The target is a single-stranded DNA-binding protein from Cellulosilyticum. Its site consists of beta strands and the loops that join them.

Target sequence: MNQVNLMGNVTRDLELKESATHHKYVQFVLAVNPIGSKDRSADFINMVAFGTQAERLSSYVQKGTKLAVSGHLASESYVNKDGAQRTSTNVVIETFELVGKNKSKVKEEAVEA

The binder is a nanobody, which starts as: QVQLVESGGGLVQAGGSLRLACIASGRGASTYDMAWFRQAPGKEREFVAAIRSRDGDTYYGESVKGRFTISRDNAKNTVYLQMNRLKPEDTAVYFCAAFKLEGPFHLRLRAIDFWGQGTQVTVSS

Predicted complex (target, then binder):
Amino acid sequence: MNQVNLMGNVTRDLELKESATHHKYVQFVLAVNPIGSKDRSADFINMVAFGTQAERLSSYVQKGTKLAVSGHLASESYVNKDGAQRTSTNVVIETFELVGKNKSKVKEEAVEA
Amino acid sequence: QVQLVESGGGLVQAGGSLRLACIASGRGASTYDMAWFRQAPGKEREFVAAIRSRDGDTYYGESVKGRFTISRDNAKNTVYLQMNRLKPEDTAVYFCAAFKLEGPFHLRLRAIDFWGQGTQVTVSS
Repeated sequence: MNQVNLMGNVTRDLELKESATHHKYVQFVLAVNPIGSKDRSADFINMVAFGTQAERLSSYVQKGTKLAVSGHLASESYVNKDGAQRTSTNVVIETFELVGKNKSKVKEEAVEA
Repeated sequence: QVQLVESGGGLVQAGGSLRLACIASGRGASTYDMAWFRQAPGKEREFVAAIRSRDGDTYYGESVKGRFTISRDNAKNTVYLQMNRLKPEDTAVYFCAAFKLEGPFHLRLRAIDFWGQGTQVTVSS
């Protein structure tokens, strides 16, 4: 079984990318605060999404957006331009939900008669 | 559609040399970029060296720079790995790999199109 559930804030604006094999994807970092830890800063968790989920994330999510994510861990190994092999462990997003509204959107919506 | 067959593996003492060969066959085999990877038991597959088909540029993993040399014989569709000053930590199964890159070298292991079956290299102390 390989399942991860996280809630946190997106640390930078997203950029929708396309691989040479025609796969759309997005990569970003989610800042997650540990529950009950007084001595810990946020954990920064590598996230990836593919296909339709990548398109939806790039359309609805910006720096600071709070997400609830369900997905699984995956490792990806790659070789960079200097011949160095690197491995990153990512959460592959299967589902996500936006948590709350942006403060600016809430202000705009709260303006009444 | 492309088949890769490795050869040249075996047992060698530390400090020795081996030359691995990978013969690529099948339609379009000569257009592929080629690489060597290795895998020791219980470890992830590790990049060793690559050679670009288009310009012959070569790339080496940090652990093998200066000791290993990748080369290609286009007439035979064969890629070689000359391994010098071998160490016990070089013990692994060595795999030939074929891939195509359109731009600067950045190779994701999942983007490898074809893998060979591997050849065992064992370096004794």

Every structure and binding change here is a computational prediction, not an experimental observation. Residues are numbered sequentially along each chain, without an antibody numbering scheme.

At the start, the binder's third complementarity-determining region, CDR3, lies along target Glu76 to Lys81, held by backbone hydrogen bonds. The binder's framework residues Arg45, Phe47 and Lys65 meet the target between Val79 and Gln85. Each mutant is built on and compared with the reference, the best design so far.

## Position 105

What happens when CDR3 gains a hydroxyl, through Phe105 to Tyr? Predicted affinity decreases. Phe105 rests against target Val79, Asn80 and Lys81 and hydrogen-bonds to the Lys81 backbone. The mutant cannot be placed reliably, so a poor fit for the hydroxyl is only an inference. Phe stays.

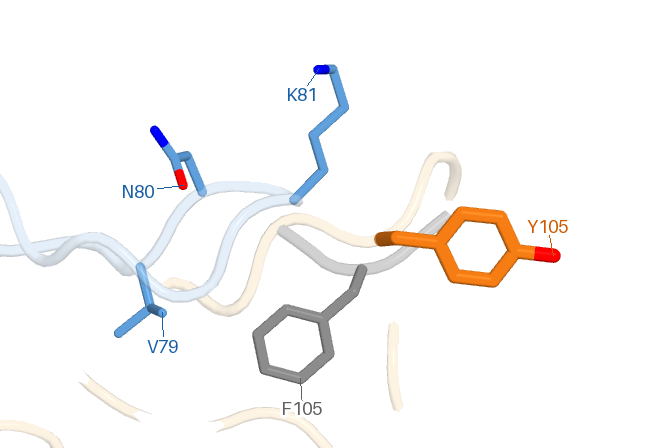
Phe105 to Tyr is overlaid on the reference pose, with the old side chain gray, the new one orange, and target Val79, Asn80 and Lys81 blue. Each close-up shows one of several predicted models, with close polar atoms joined by dashes; a bond that most other predictions lack is treated as absent in the text.

## Position 109

How does a polar substitution, Leu109 to Asn, fare? The modelled interface deteriorates, and Leu remains. Leu109 pairs its backbone with target Ser77 and lies against Ser77 and Tyr78. No dependable pose emerges for Asn, whose amide probably suits that aromatic neighbour less well.

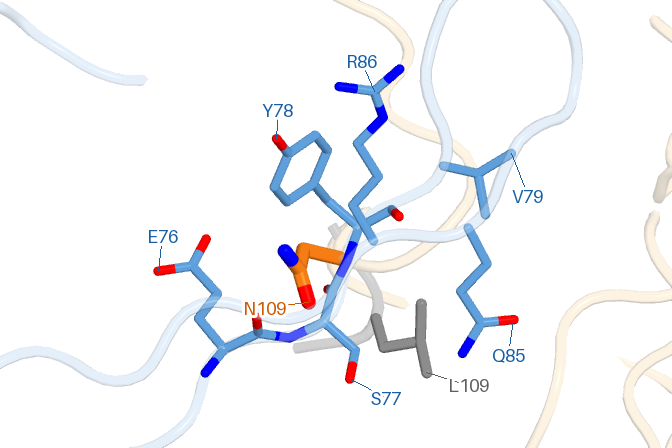
Leu109 to Asn is overlaid near target Ser77, Tyr78 and Val79.

## Position 105 again

What about Phe105 to Leu, which is nonpolar but has no ring? Predicted affinity decreases, and the binding pose becomes uncertain. With Tyr also disfavored, the surface at target Val79 to Lys81 seems to prefer a plain aromatic ring. The starting design remains the reference.

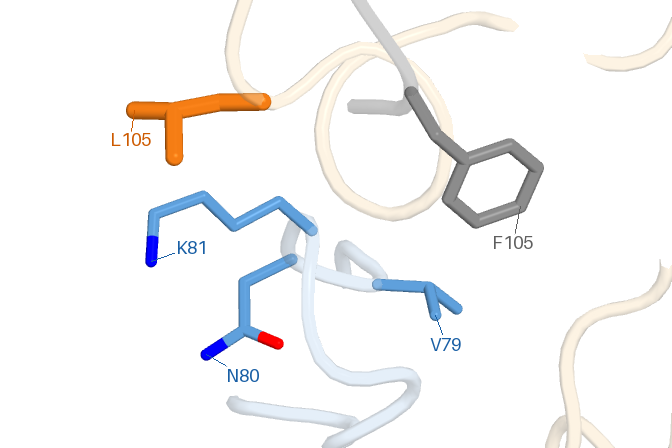
Phe105 to Leu is overlaid beside target Val79, Asn80 and Lys81.

## Positions 29, 107 and 108

What follows from Ala29 to Phe in CDR1, with Leu107 to Val and Arg108 to Pro? The modelled interface deteriorates, and none is kept. Ala29 has no lasting contact, Leu107 pairs with the backbone of target Val79, and Arg108 forms a salt bridge with target Glu76. Proline cannot make that bridge, but the mutant's placement is unclear and no single substitution can be blamed.

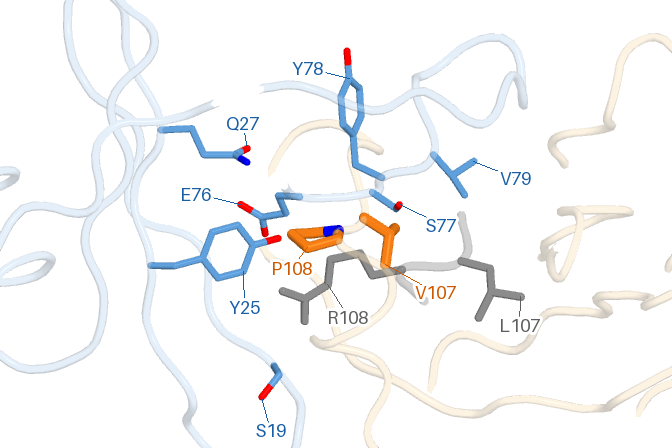
Arg108 to Pro and Leu107 to Val appear with target Glu76, Tyr78 and Val79.

## Position 107

How does the binder respond to Leu107 to Trp? Predicted affinity decreases, so Leu stays. The mutant has no trustworthy pose. Perhaps the bulky indole disturbs the backbone pairing with target Val79.

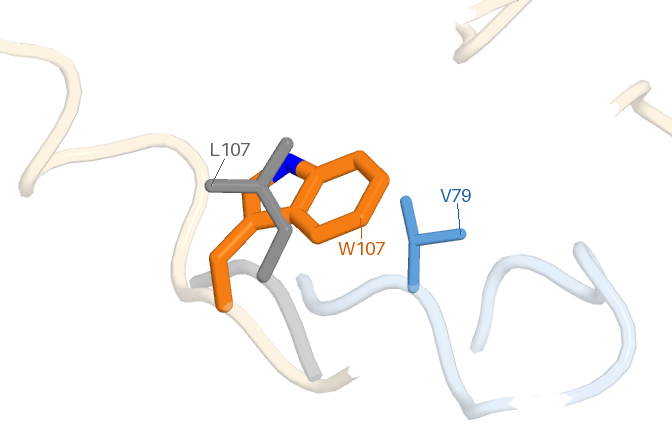
Leu107 to Trp is overlaid next to target Val79.

## Positions 32, 107 and 114

What if Tyr32 to Asp in CDR1 accompanies Leu107 to Val and Phe114 to Ile in CDR3? The modelled interface improves, and this mutant becomes the reference. Ile114 settles against target Ala20 and Thr21, whereas Phe had no stable contact. Asp32 grazes target Ala20, and Val107 keeps the backbone bond to target Val79.

Elsewhere, binder Glu44 gains a hydrogen bond to target Ser77, and binder Lys100 meets target Ser19. Less favorably, binder Glu102 nears the like-charged target Glu15, and binder Arg108 stops packing against target Glu76. The wider footprint may explain the gain, but the credit belongs to the set.

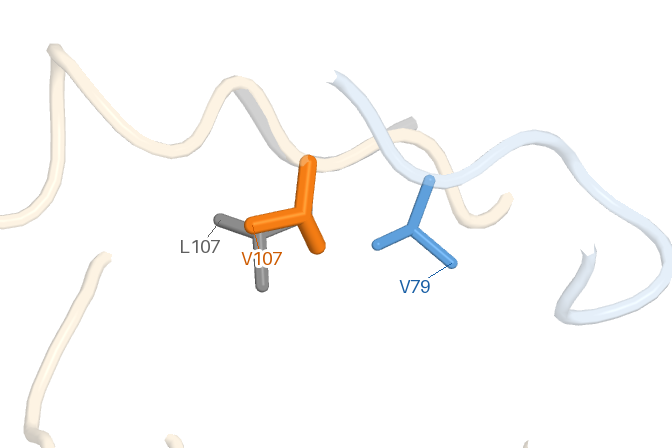
Leu107 to Val is shown by target Val79, with the old binder laid onto the new pose.

## Positions 99, 100 and 113

How do Phe99 to Tyr, Lys100 to His and Asp113 to Ala act together in CDR3? Predicted affinity decreases sharply, and all are dropped. In the reference, Phe99 skims target Ala20, Lys100 forms a salt bridge with target Glu18, and Asp113 hydrogen-bonds to target Ser19, Thr21 and His23. The mutant's pose is unresolved, but lost polar contacts are a plausible cause.

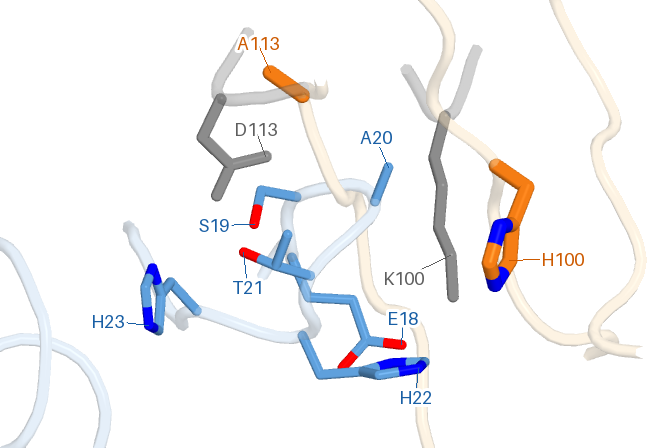
Asp113 to Ala and Lys100 to His are overlaid near target Glu18 to His23.

## Position 100

What does Lys100 to Tyr do alone? Predicted affinity is essentially unchanged, so Lys stays. Tyr gives up the salt bridge but lies across target Glu18, Ser19, Ala20 and His22, while binder Asp113 gains a bond to the backbone of target Thr21. These gains appear to offset the lost charge pair.

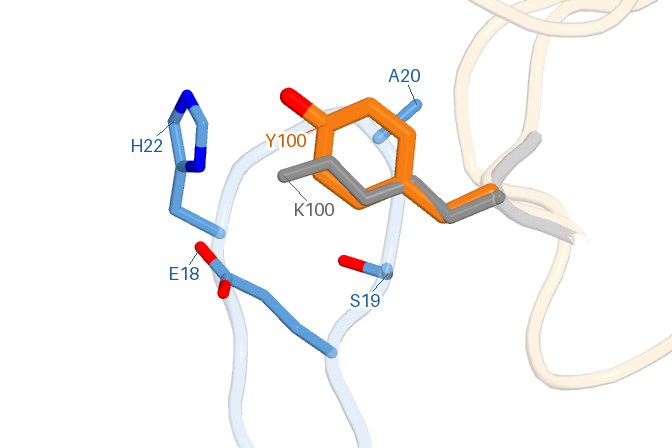
Lys100 to Tyr is shown with target Glu18, Ser19, Ala20 and His22.

## Position 113

What comes of removing a charge with Asp113 to Asn? The modelled interface deteriorates, with no settled pose. Asn is nearly the same shape, which suggests that the hydrogen bonds to target Ser19, Thr21 and His23 favor a carboxylate acceptor. Asp is retained.

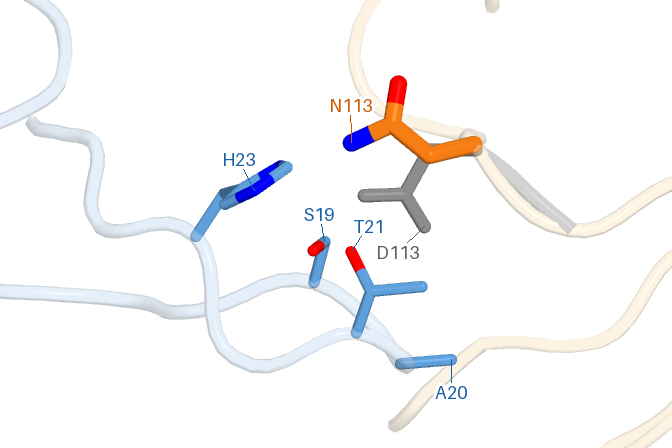
Asp113 to Asn is overlaid by target Ser19, Thr21 and His23.

## Position 110

What happens with Arg110 to Phe in CDR3? Predicted affinity increases greatly, making this the new reference. Arg leaned only on target Glu76. Phe keeps that contact and adds target Tyr25, Val48 and Phe50. This largely nonpolar patch probably rewards a ring that shields it from water.

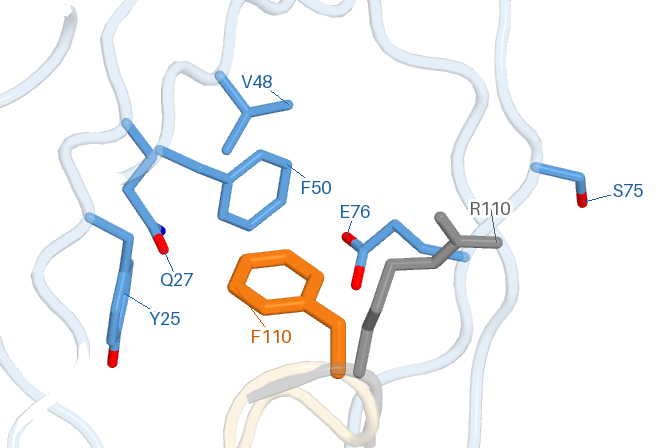
Arg110 to Phe is shown among target Tyr25, Val48, Phe50 and Glu76.

## Positions 100, 105 and 106

Where do Lys100 to Arg, Phe105 to Asp and His106 to Met lead? The modelled interface deteriorates badly, and the reference stands. Arg100 loses touch with target Ala20. Asp105 only brushes target Val79 and Lys81 and lacks the backbone bond, while Met106 still meets target Tyr78. Binder Glu62 also leaves target Ala84. The charge at 105 is a reasonable suspect, though it is not tested alone.

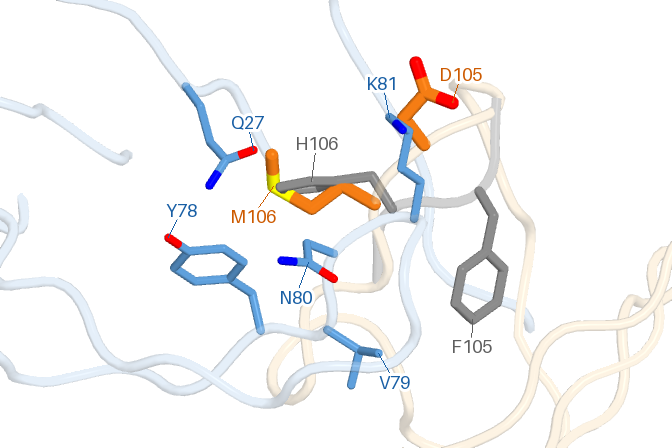
His106 to Met and Phe105 to Asp appear with target Tyr78, Val79 and Lys81.

## Position 108

How does Arg108 to Pro fare by itself? Predicted affinity increases, and Pro is carried forward. Arg's hydrogen bond to target Gln27 and salt bridge with target Glu76 give way to packing against target Tyr25, and binder Glu44 loses its bond to target Ser77. Proline may stiffen the loop in a useful shape. Its earlier setback came with other substitutions and on a different reference, so context may matter.

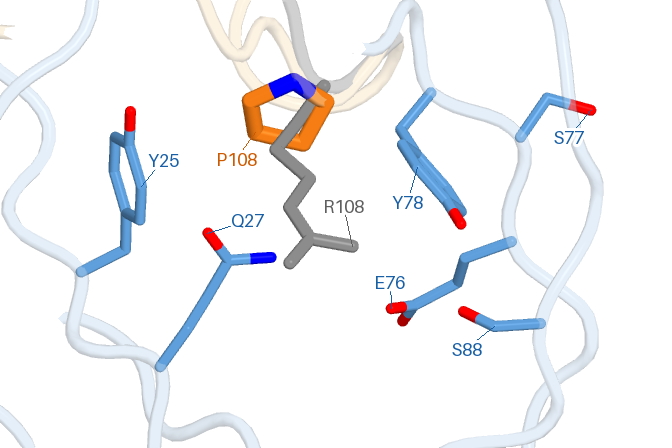
Arg108 to Pro is shown with target Tyr25, Gln27 and Glu76.

## Positions 98, 105 and 111

What results from Ala98 to Leu, Phe105 to Leu and Ala111 to Leu, all in CDR3? Predicted affinity decreases steeply, and none is adopted. The leucines preserve the old contacts: 98 with target Ala20, 105 with target Val79 and Lys81, and 111 with target Tyr25. Yet binder Lys100 parts from target Glu18 and Ser19, and binder Pro108 from Tyr25, hinting that the loop shifts.

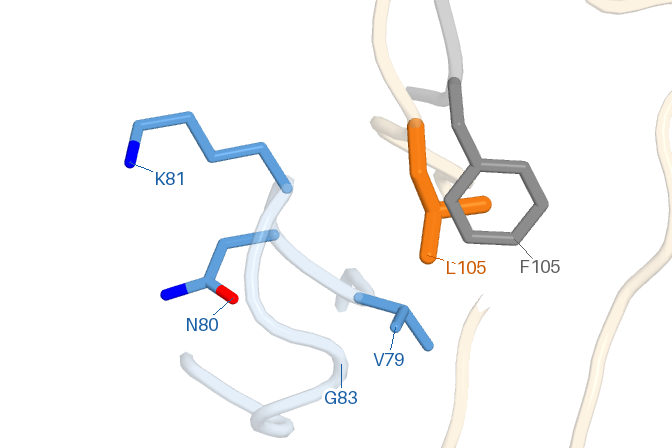
Phe105 to Leu appears beside target Val79, Asn80 and Lys81.

## Proline at position 105

What does Phe105 to Pro bring? The modelled interface deteriorates severely, so Phe stays. The backbone bond to target Lys81 survives, but packing against target Val79 and Lys81 vanishes. Binder Lys65 also loses target Asp82, and binder Lys100 loses target Glu18 and Ser19. The ring seems to help seat the wider interface.

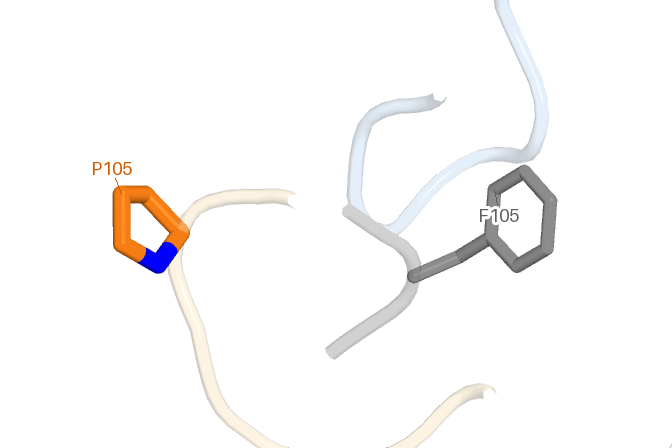
Phe105 to Pro is shown with the old binder laid onto the new pose and no target residue near enough to draw.

## Positions 98, 108 and 109

What about Ala98 to Gln, Pro108 to Leu and Leu109 to Ile? Predicted affinity decreases greatly, and the set is discarded. In the reference, these positions respectively graze target Ala20, touch target Tyr25 and lie along target Ser77 and Tyr78. Without a credible mutant pose, the contacts cannot identify the cause.

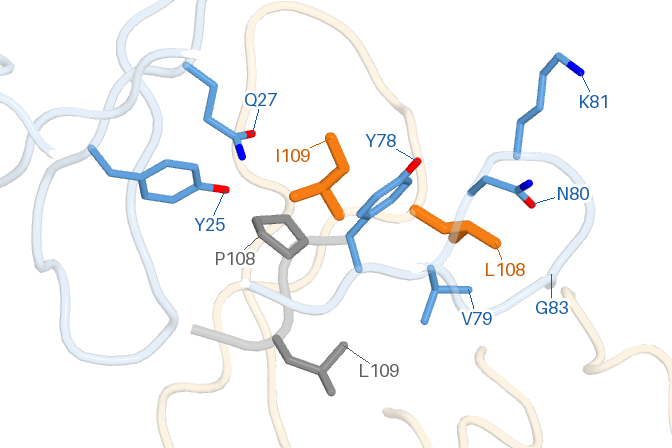
Leu109 to Ile and Pro108 to Leu are overlaid near target Tyr25, Tyr78 and Val79.

## Position 107 again

What is the effect of Val107 to Ser? The modelled interface deteriorates markedly, leaving no clear pose, and Val stays. Ser could in principle make the same backbone bond to target Val79, but branched, nonpolar Val may better support the extended shape that pairing needs.

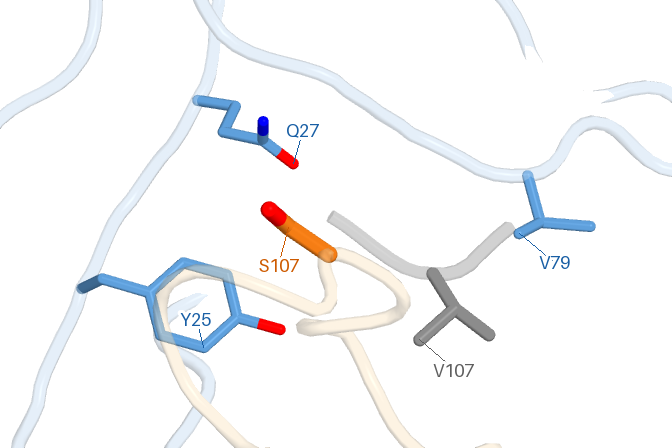
Val107 to Ser is overlaid with target Tyr25, Gln27 and Val79.

## Positions 106, 110 and 113

How do His106 to Ser, Phe110 to Ser and Asp113 to Gln fare? Predicted affinity decreases sharply, and the reference holds. The mutant cannot be positioned with confidence. It lacks the ring on target Tyr78, the ring on the patch around target Phe50, and the carboxylate bonded to target Ser19 and Thr21. Any of these losses could contribute.

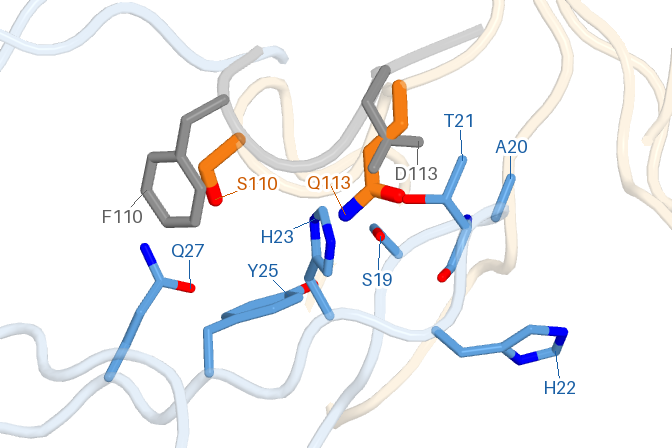
Phe110 to Ser and Asp113 to Gln are overlaid near target Ser19, Thr21 and Tyr25.

## Positions 99, 105 and 110

What follows from Phe99 to Trp, Phe105 to His and Phe110 to Arg? The modelled interface deteriorates greatly, and none is kept. Phe99 only skims target Ala20, but the other rings cover target Val79 and the Val48 and Phe50 patch. No firm pose emerges, though undoing the earlier gain at 110 probably contributes.

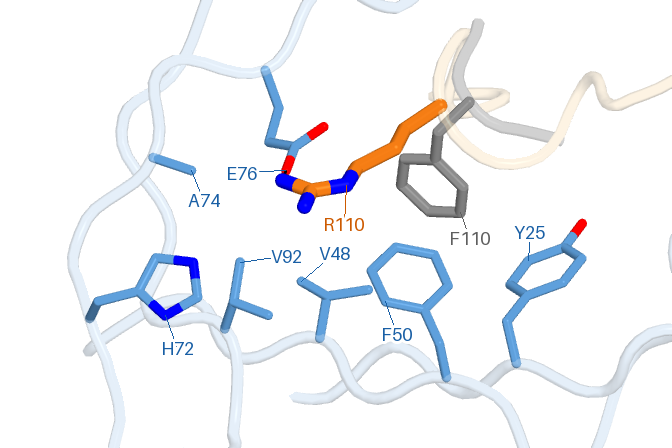
Phe110 to Arg is shown among target Tyr25, Val48, Phe50 and Glu76.

## Positions 107, 109 and 111

What happens with Val107 to Ser, Leu109 to Arg and Ala111 to Arg? Predicted affinity decreases steeply, the pose is undetermined, and the reference stays. Ser107 is already unfavorable alone, so the arginines' share is unknown. Long, charged chains may fit poorly where Leu109 meets target Tyr78 and Ala111 meets target Tyr25.

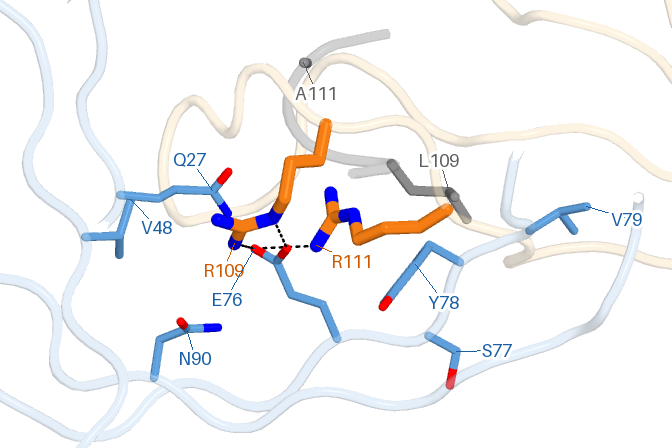
Leu109 to Arg and Ala111 to Arg appear with target Glu76, Ser77 and Tyr78.

## What the predictions favor

The best design carries Tyr32 to Asp, Leu107 to Val, Arg108 to Pro, Arg110 to Phe and Phe114 to Ile. Its interface is confidently modelled, and its predicted affinity is far above that of the start.

Final sequence: QVQLVESGGGLVQAGGSLRLACIASGRGASTDDMAWFRQAPGKEREFVAAIRSRDGDTYYGESVKGRFTISRDNAKNTVYLQMNRLKPEDTAVYFCAAFKLEGPFHVPLFAIDIWGQGTQVTVSS

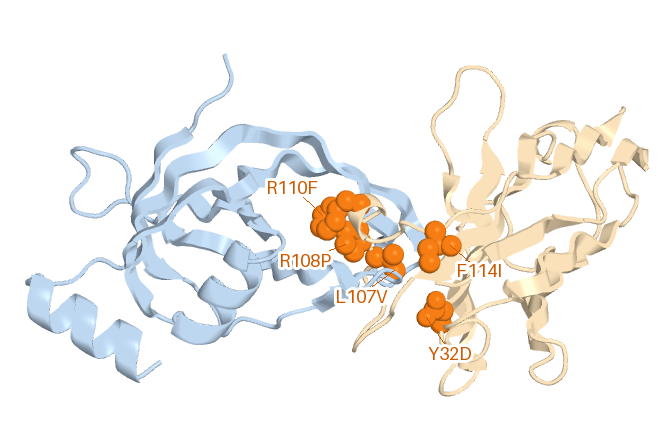
The final complex shows the target in pale blue and the binder in pale orange, with side chains that differ from the start as orange spheres.

The predictions favor a CDR3 whose backbone at 105, 107 and 109 pairs with target Lys81, Val79 and Ser77, supported by the framework. That stretch does best with Phe at 105, a modest nonpolar residue such as Val at 107, and Leu at 109. The largest isolated gain comes from Phe110 on target Tyr25, Val48 and Phe50, and with it in place Pro108 adds more.

Around target Ser19 to Thr21, the models favor a carboxylate at binder position 113. Ile114 packs alongside it, though its own contribution is not isolated, and position 100 accepts Lys or Tyr.

The predictions argue against replacing Phe105, neutralizing Asp113, or placing Trp or Ser at 107 or Asn at 109. Larger residues at 98 and 111 also deserve caution, although they are tested only in combinations.